Side-chain substitutions in a minibinder against a Mycolicibacterium immunity-domain protein

A tyrosine stood out on the target surface, set in a helix between a partly hydrophobic loop and a run of acidic side chains. It belonged to a colicin D immunity protein domain-containing protein from Mycolicibacterium, against which variants of a 78-residue minibinder were compared. All structures and binding outcomes here were computed by a structure prediction model, and none was measured experimentally.

Target sequence: MIDHEKRLPDIFVYTDLIDRFIENSITASEFESAFLRAIKQEQRILGNPVYPILQELFEDTDAYVSDPSLRTEPEDLDDEQLRACARRARQALREVGYL

Starting binder sequence: MSEEKRRRLEELVEIAAMALIDEFGGPPRPVREVARPYREGKSPEETLRELIRLLEYGDENPEFRRYMEKRELRRRAQ

A model of the two together, with the target as the first chain:
């Protein structure tokens, strides 16, 4: 019995947010709030290759600082830098079989 | 290491990373630095070892504690 067949989990909750942010249907601040909330609500083990892609975007989102006067560190991201991270994540998800 | 053992270690890495998110109540900024080998495709063993170190010594690591306090203050200011 072979039980190794890989299945891609349904991640629409994440790809929907990513697409809306890339397309400017929601703001960077709205994306930050909704994406982090979705992470806190996640109960599955998503597995490779999906999880590392989403984990990287989680960490990029954490580096986002909406108020320019509070962006005091080299790693802080502005709106467009975060959107570039989202585009990179979307491309990586496409390459593994989503979208 | 066998492919099956690698896969199981990868699942443990994901569980540990999500547990750190739950523990700290937010995005895993310090986990970003500890989980970097995982993001770079390094072995799951190396990645898990880094996460375990953070879990064991996070309260004793002054850089980690200062970072968490700074992050909380920035959230309150925004």
């Amino acid at each position: 019995m072979i039980d190794h067949e890989k299945r891609l989990p349904d991640i629409f909750v994440y790809t929907d947010l990513i697409d809306r942010f890339i397309e400017n249907s929601i703001t960077a601040s709205e994306f930050e709030s909704a994406f982090l909330r979705a992470i806190k609500q996640e109960q599955r083990i998503l597995g490779n290759p999906v999880y590392p892609i989403l984990q990287e975007l989680f960490e990029d989102t954490d580096a986002y600082v909406s108020d320019p006067s509070l962006r005091t560190e080299p790693e802080d991201l502005d709106d467009e830098q975060l959107r570039a991270c989202a585009r990179r994540a979307r491309q990586a998800l496409r390459e593994v079989g989503y979208l | 290491m066998s492919e099956e053992k690698r896969r199981r270690l990868e699942e443990l890495v994901e569980i540990a990373a999500m547990a750190l998110i739950d523990e700290f109540g937010g995005p895993p900024r310090p986990v970003r630095e500890v989980a970097r080998p995982y993001r770079e495709g390094k072995s799951p063993e190396e990645t898990l070892r880094e996460l375990i170190r953070l879990l064991e010594y996070g309260d004793e690591n002054p850089e980690f504690r200062r970072y968490m306090e700074k992050r909380e203050l920035r959230r309150r200011a925004q």

Each round introduced mutations into the parent, meaning the best binder so far, and was judged against it.

Round 1 tested E14L/Q78T. In helix 1 of the binder, E14 lay against target I45, L46 and Y51 and hydrogen-bonded to the backbone of L46 and G47, while the binder's terminal Q78 rested on target L70. Predicted affinity fell sharply, and the variant could not be placed reliably. Leucine's side chain cannot form hydrogen bonds, a plausible cause, although Q78T may have contributed.

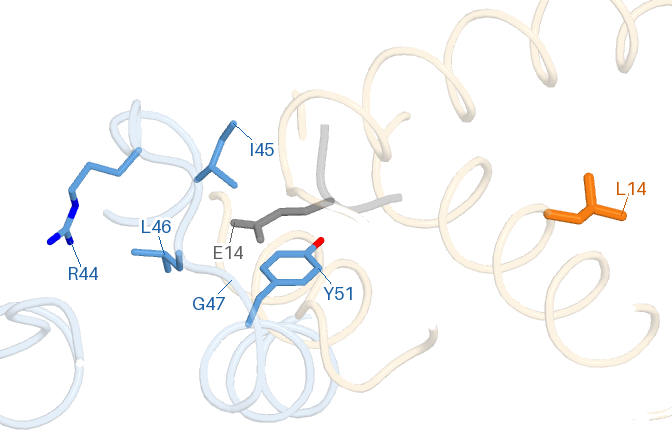
E14L laid onto the parent's pose, with the old side chain in gray, the new one in orange, and target I45, L46, G47 and Y51 in blue. Only one of the repeated predictions is pictured each time, with dashes for its possible hydrogen bonds; the description keeps to bonds found in a majority of the models.

Round 2 made R74H/A77G in helix 4, where R74 touched target V65 and formed a salt bridge with D76, and A77 grazed target L70. Predicted binding was essentially unchanged, and the parent was kept. H74 retained the V65 contact without the bridge, while binder R29 settled against target E75. The bridge therefore seemed dispensable, or its loss was offset.

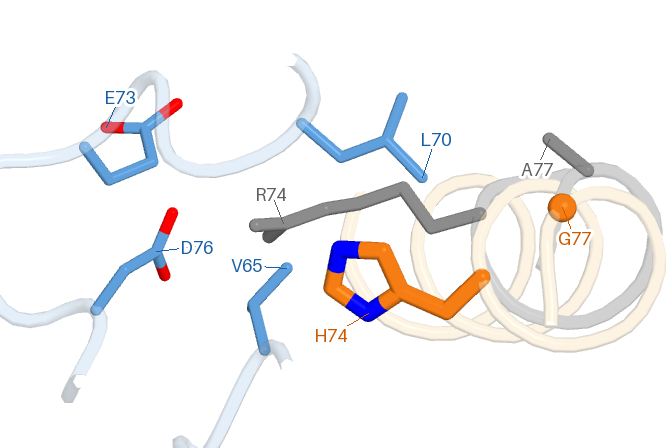
R74H/A77G near target V65, L70, E73 and D76.

In round 3, E14Q/R74K altered the glutamate bonded to the target loop and the arginine paired with target D76. Predicted affinity held about level, so neither mutation was carried forward. Q14 still lay against target I45, L46 and Y51 and hydrogen-bonded to the backbone of R44, L46 and G47, while K74 preserved the salt bridge. Shape and hydrogen bonding apparently mattered more than charge at position 14.

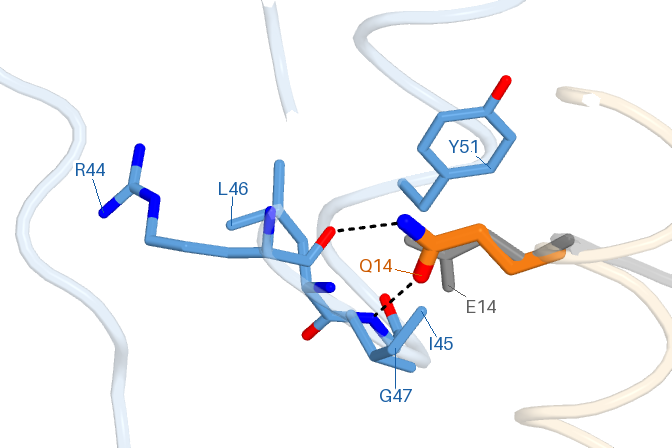
E14Q beside target R44, I45, L46, G47 and Y51.

Round 4 introduced R39L/R75E. R39, in helix 2, leaned on target E56 and paired with E59, whereas R75, in helix 4, had no consistent partner. Predicted binding was weaker, and no dependable model of the complex emerged. Both mutations made the binder more negative toward an acidic surface, and leucine cannot form a salt bridge, so either could have been responsible.

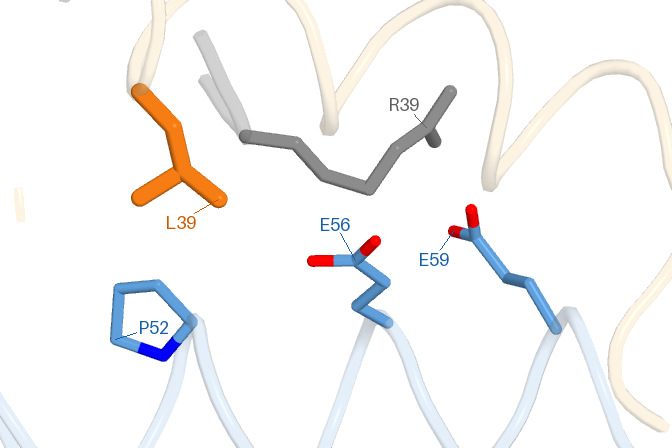
R39L superimposed on the parent's pose, with target P52, E56 and E59.

Round 5, R71H/R74D, replaced helix 4 arginines that formed salt bridges with target D62 and D76, respectively. Predicted affinity fell, leaving the binding geometry uncertain. Since H74 had been tolerated, the likelier causes were an aspartate facing the target's carboxylates, the loss of the R71 bridge, or both.

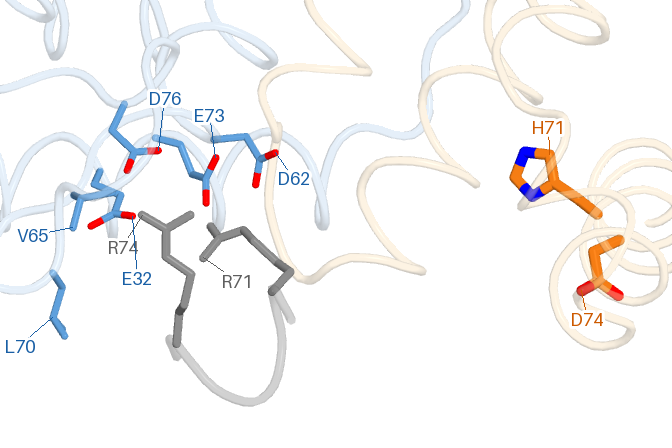
R71H/R74D laid onto the parent's pose, near target E32, D62, V65 and D76.

Round 6 examined R7S/E10Y in helix 1. R7 made no lasting contact, and E10 hydrogen-bonded to target N48. The result was weaker predicted binding, with no trustworthy pose to explain it. A bulky ring may have fitted poorly beside N48, or serine may have made the helix less stable.

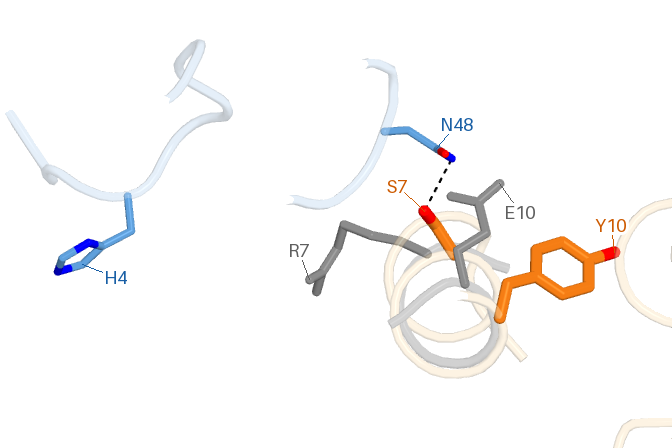
R7S/E10Y with target H4 and N48.

Round 7 combined R29A/Y38L in helix 2, where R29 only brushed target E75 and Y38 hydrogen-bonded to target N48. Predicted affinity dropped steeply, and the binder's position was unresolved. Leucine lacks the tyrosine hydroxyl and alanine removed a positive charge near an acidic loop, so each mutation offered a possible explanation.

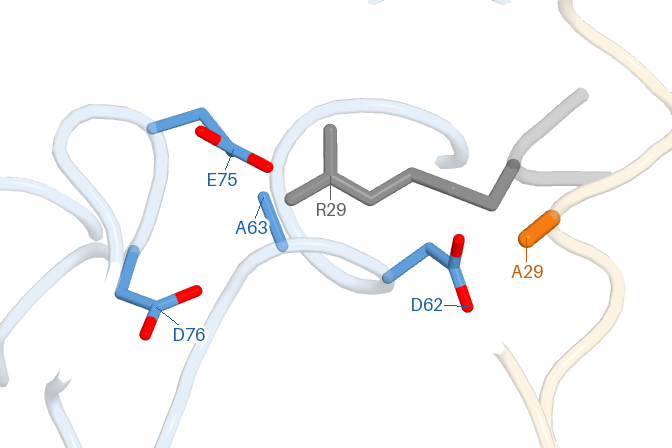
R29A near target D62, A63, E75 and D76.

Round 8 tested E23K/A35L. E23, in helix 1, had no regular contact with the target, and A35, in helix 2, scarcely reached target E59. Predicted binding was much stronger, and this variant became the parent. L35 packed against target Q55, while K23 still lacked a steady partner. Elsewhere, binder Y67 packed against target D62, binder K70 paired with target D76, and binder E10 traded its hydrogen bond to target N48 for a packing contact. Leucine probably filled space that alanine left open, and lysine may have improved long-range attraction, but their contributions could not be separated.

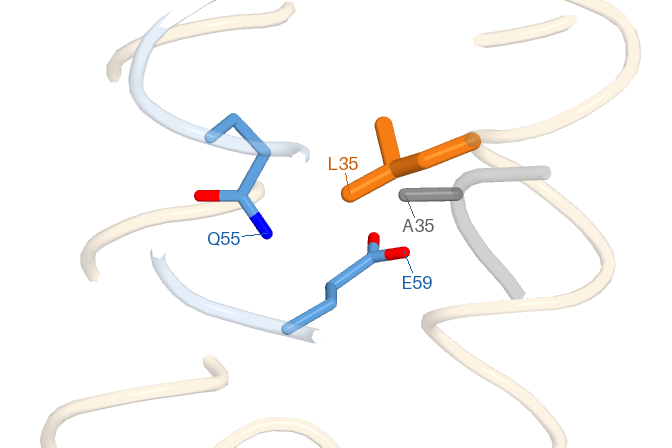
A35L beside target Q55 and E59.

Round 9 added E14W/A17G to the new parent. E14 still held the backbone of target L46 and G47, and A17, a turn further along helix 1, lightly touched target Y51. A large fall in predicted affinity followed. W14 lay against target I45 and Y51 without the backbone hydrogen bonds, and binder I15 and M18 lost their packing against I45 and Y51, respectively. The indole seemed to disturb its neighbours, while glycine may have loosened the helix.

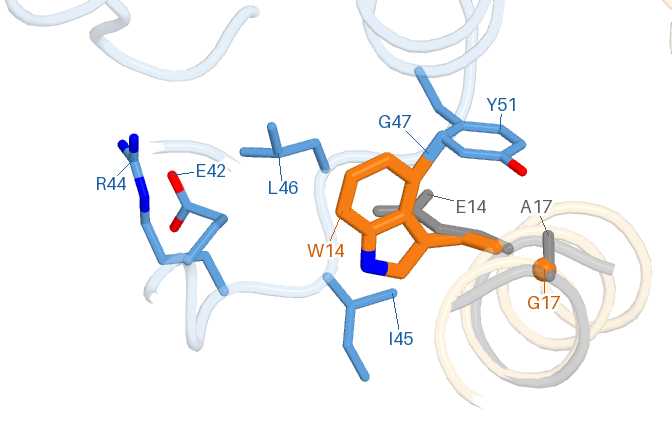
E14W/A17G with target I45, L46, G47 and Y51.

In round 10, R32S/R74W replaced a helix 2 arginine resting on target E59 and the helix 4 arginine paired with target D76. Predicted binding was far weaker. S32 touched target E56 and hydrogen-bonded to E59, and W74 met target V65. Helix 2 gained further packing, but binder E10 and Y38 lost contacts with target N48, as did I15 with target I45. The added contacts apparently could not compensate for these losses and the reduced positive charge.

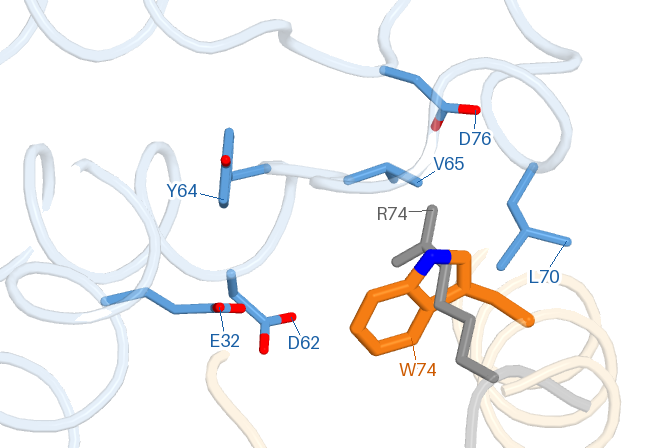
R74W among target E32, D62, V65 and D76.

Round 11 made E14K/A77M, changing the glutamate at the target loop and an alanine that now sat against target L70. Predicted affinity fell heavily, and the complex could not be modelled with confidence. Lysine's side chain cannot accept hydrogen bonds from backbone amides, which may account for the loss, though methionine's effect was not isolated.

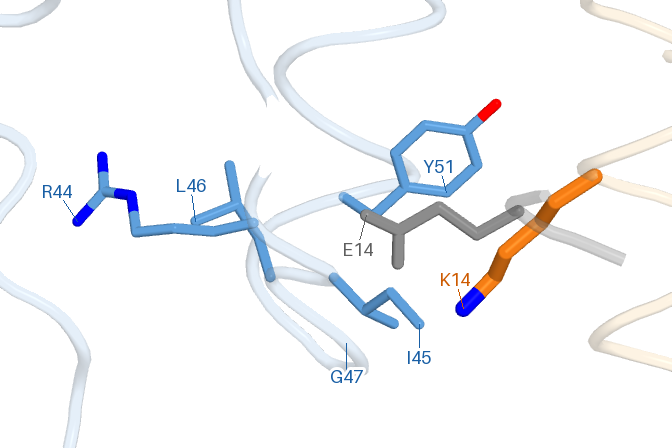
E14K beside target R44, I45, L46, G47 and Y51.

Round 12 introduced E10R/R39S. In this parent E10 touched target N48, and R39 lay across target P52 and E56, forming salt bridges with E56 and E59. The variant showed much weaker predicted binding and no reliable pose. Serine, short and neutral, presumably could not replace those bridges, and arginine at position 10 may have added to the cost.

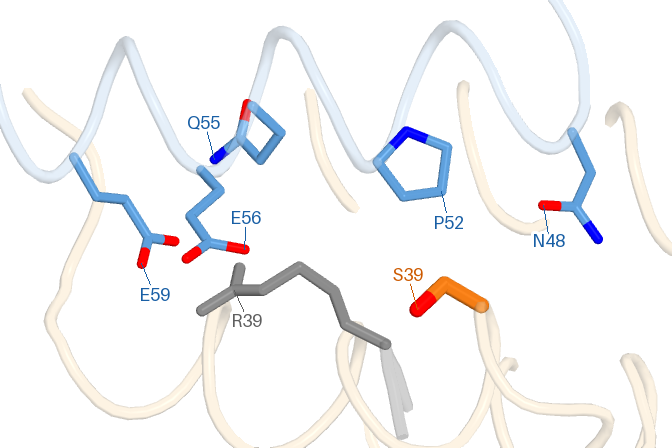
R39S with target P52, Q55, E56 and E59.

Round 13, E10K/R32H, changed residues that rested on target N48 and E59, respectively. Predicted affinity fell by a wide margin. K10 only skimmed N48, while H32 packed against target F58 and E59 and hydrogen-bonded to D62. Binder Y67 lost its packing with target D62, and binder K70 its bridge to target D76. Histidine may have gained its contacts at the expense of helix 4, although a penalty from K10 was also possible.

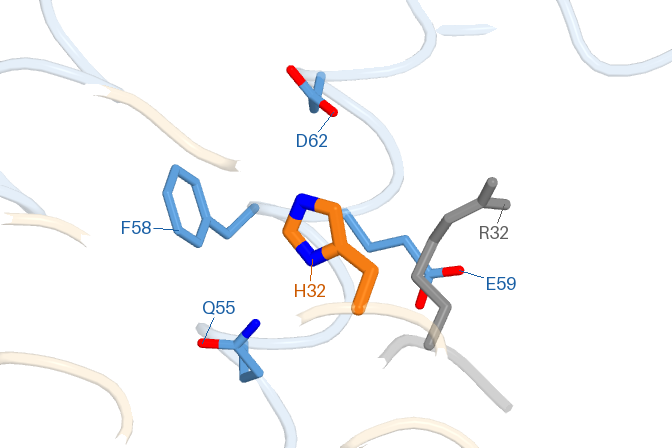
R32H near target Q55, F58, E59 and D62.

Round 14 placed G26M/P27R in the loop after helix 1. G26 made glancing contact with target F58 and D62, and P27 nestled against target F58, E59 and D62. Predicted binding became much weaker. The binder shifted, M26 found no stable partner, R27 hardly reached D62, and the same Y67 and K70 contacts were lost as in round 13. The turn may have needed glycine's flexibility, or arginine may have suited the F58 ring poorly.

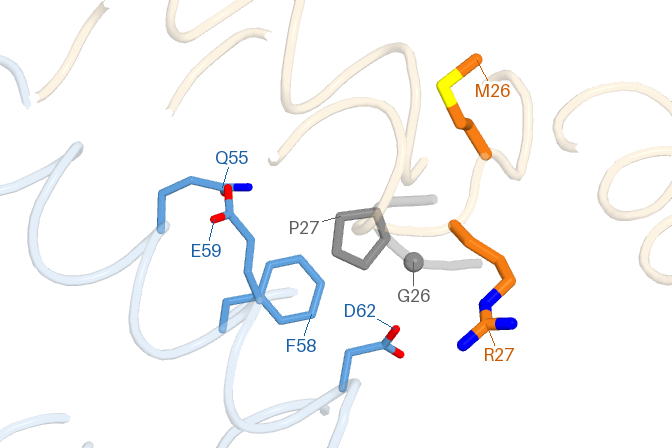
G26M/P27R with target Q55, F58, E59 and D62.

Round 15 tested E14M/R39Y, replacing the side chains bonded to the target's L46 and G47 backbone and to its E56 and E59 carboxylates. There was a steep decline in predicted affinity, and the binding mode was left undefined. Methionine accepts hydrogen bonds poorly and tyrosine carries no positive charge, so both sets of interactions probably suffered.

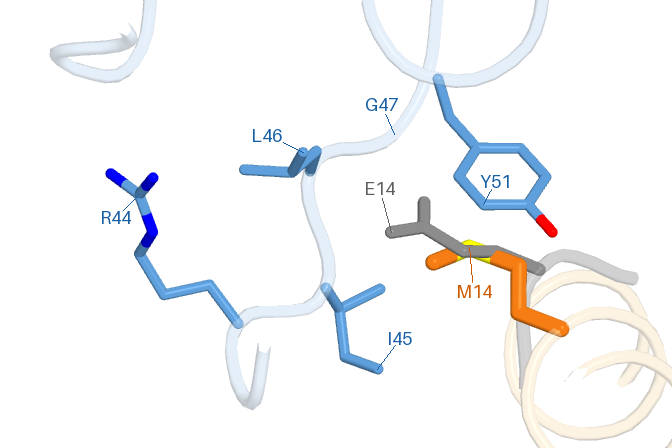
E14M beside target I45, L46, G47 and Y51.

Round 16 made P27L/R74K, exchanging the proline against target F58, E59 and D62 and the arginine paired with target D76. Predicted affinity rose, and the variant replaced the parent. L27 packed against F58, and its backbone hydrogen-bonded to D62. K74 formed a salt bridge with target E32, hydrogen-bonded to the backbone of target D62 and Y64, and touched V65. Binder I21, R39 and K70 gained contacts with target K40, Q55 and L70, respectively, while binder A77 lost its packing against L70. Because R74K had brought no evident gain in round 3, leucine may have been the main contributor, but the different backgrounds left this unproven.

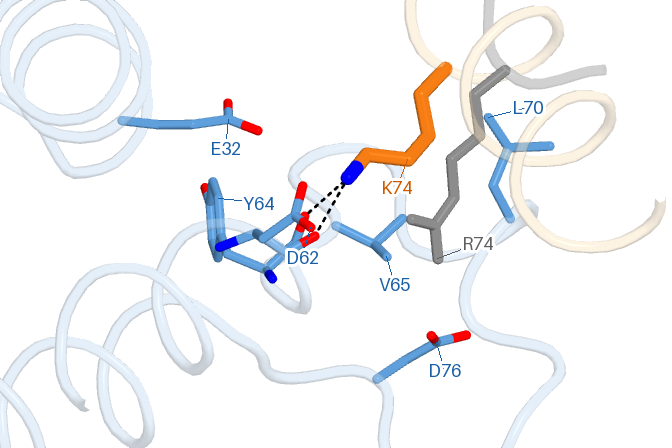
R74K among target E32, D62, Y64, V65 and D76.

The best design overall carried E23K/P27L/A35L/R74K, from rounds 8 and 16. Its interface was modelled with confidence, and its predicted binding was much stronger than that of the starting design.

Final binder sequence: MSEEKRRRLEELVEIAAMALIDKFGGLPRPVREVLRPYREGKSPEETLRELIRLLEYGDENPEFRRYMEKRELKRRAQ

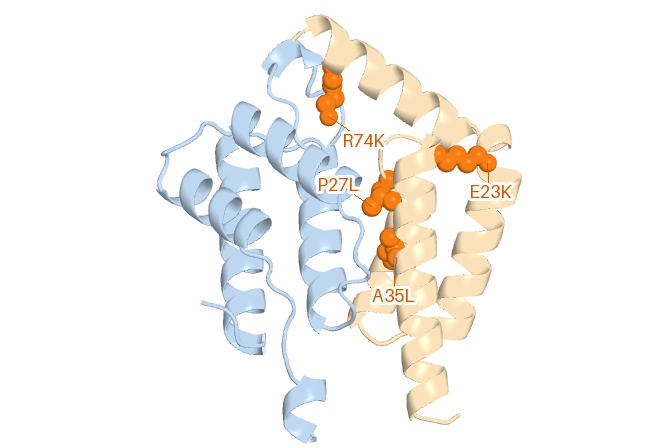
The final complex, with the target in pale blue, the binder in pale orange, and the side chains changed by E23K/P27L/A35L/R74K as orange spheres.

Since all mutations came in pairs, the preferences of single positions remained inferences. The predictions most consistently favored glutamate or glutamine at binder position 14, hydrogen-bonded to the backbone of target L46 and G47, with binder E11, I15, A17 and M18 packed around target I45 and Y51. Every variant with a hydrophobic residue or lysine at position 14 fared far worse. Leucine was favored at position 27, against target F58, and at position 35, against target Q55. Binder E10 and Y38, beside target N48, and the loop residue G26 appeared best left in place.

Across the target's acidic surface, the predictions favored long, positively charged side chains: arginine at binder positions 32 and 39, facing target E56, E59 and E75, and lysine at 70 and 74, facing target D76 and E32. Position 74 also accommodated arginine or histidine, whereas variants with aspartate or tryptophan there lost predicted affinity. Positive charge was not welcome everywhere, since designs that placed it at 10, 14 or 27 all had much weaker predicted binding. The predictions thus favored a binder that satisfied the target's loop backbone, matched its carboxylates, and added nonpolar packing without giving up those polar contacts.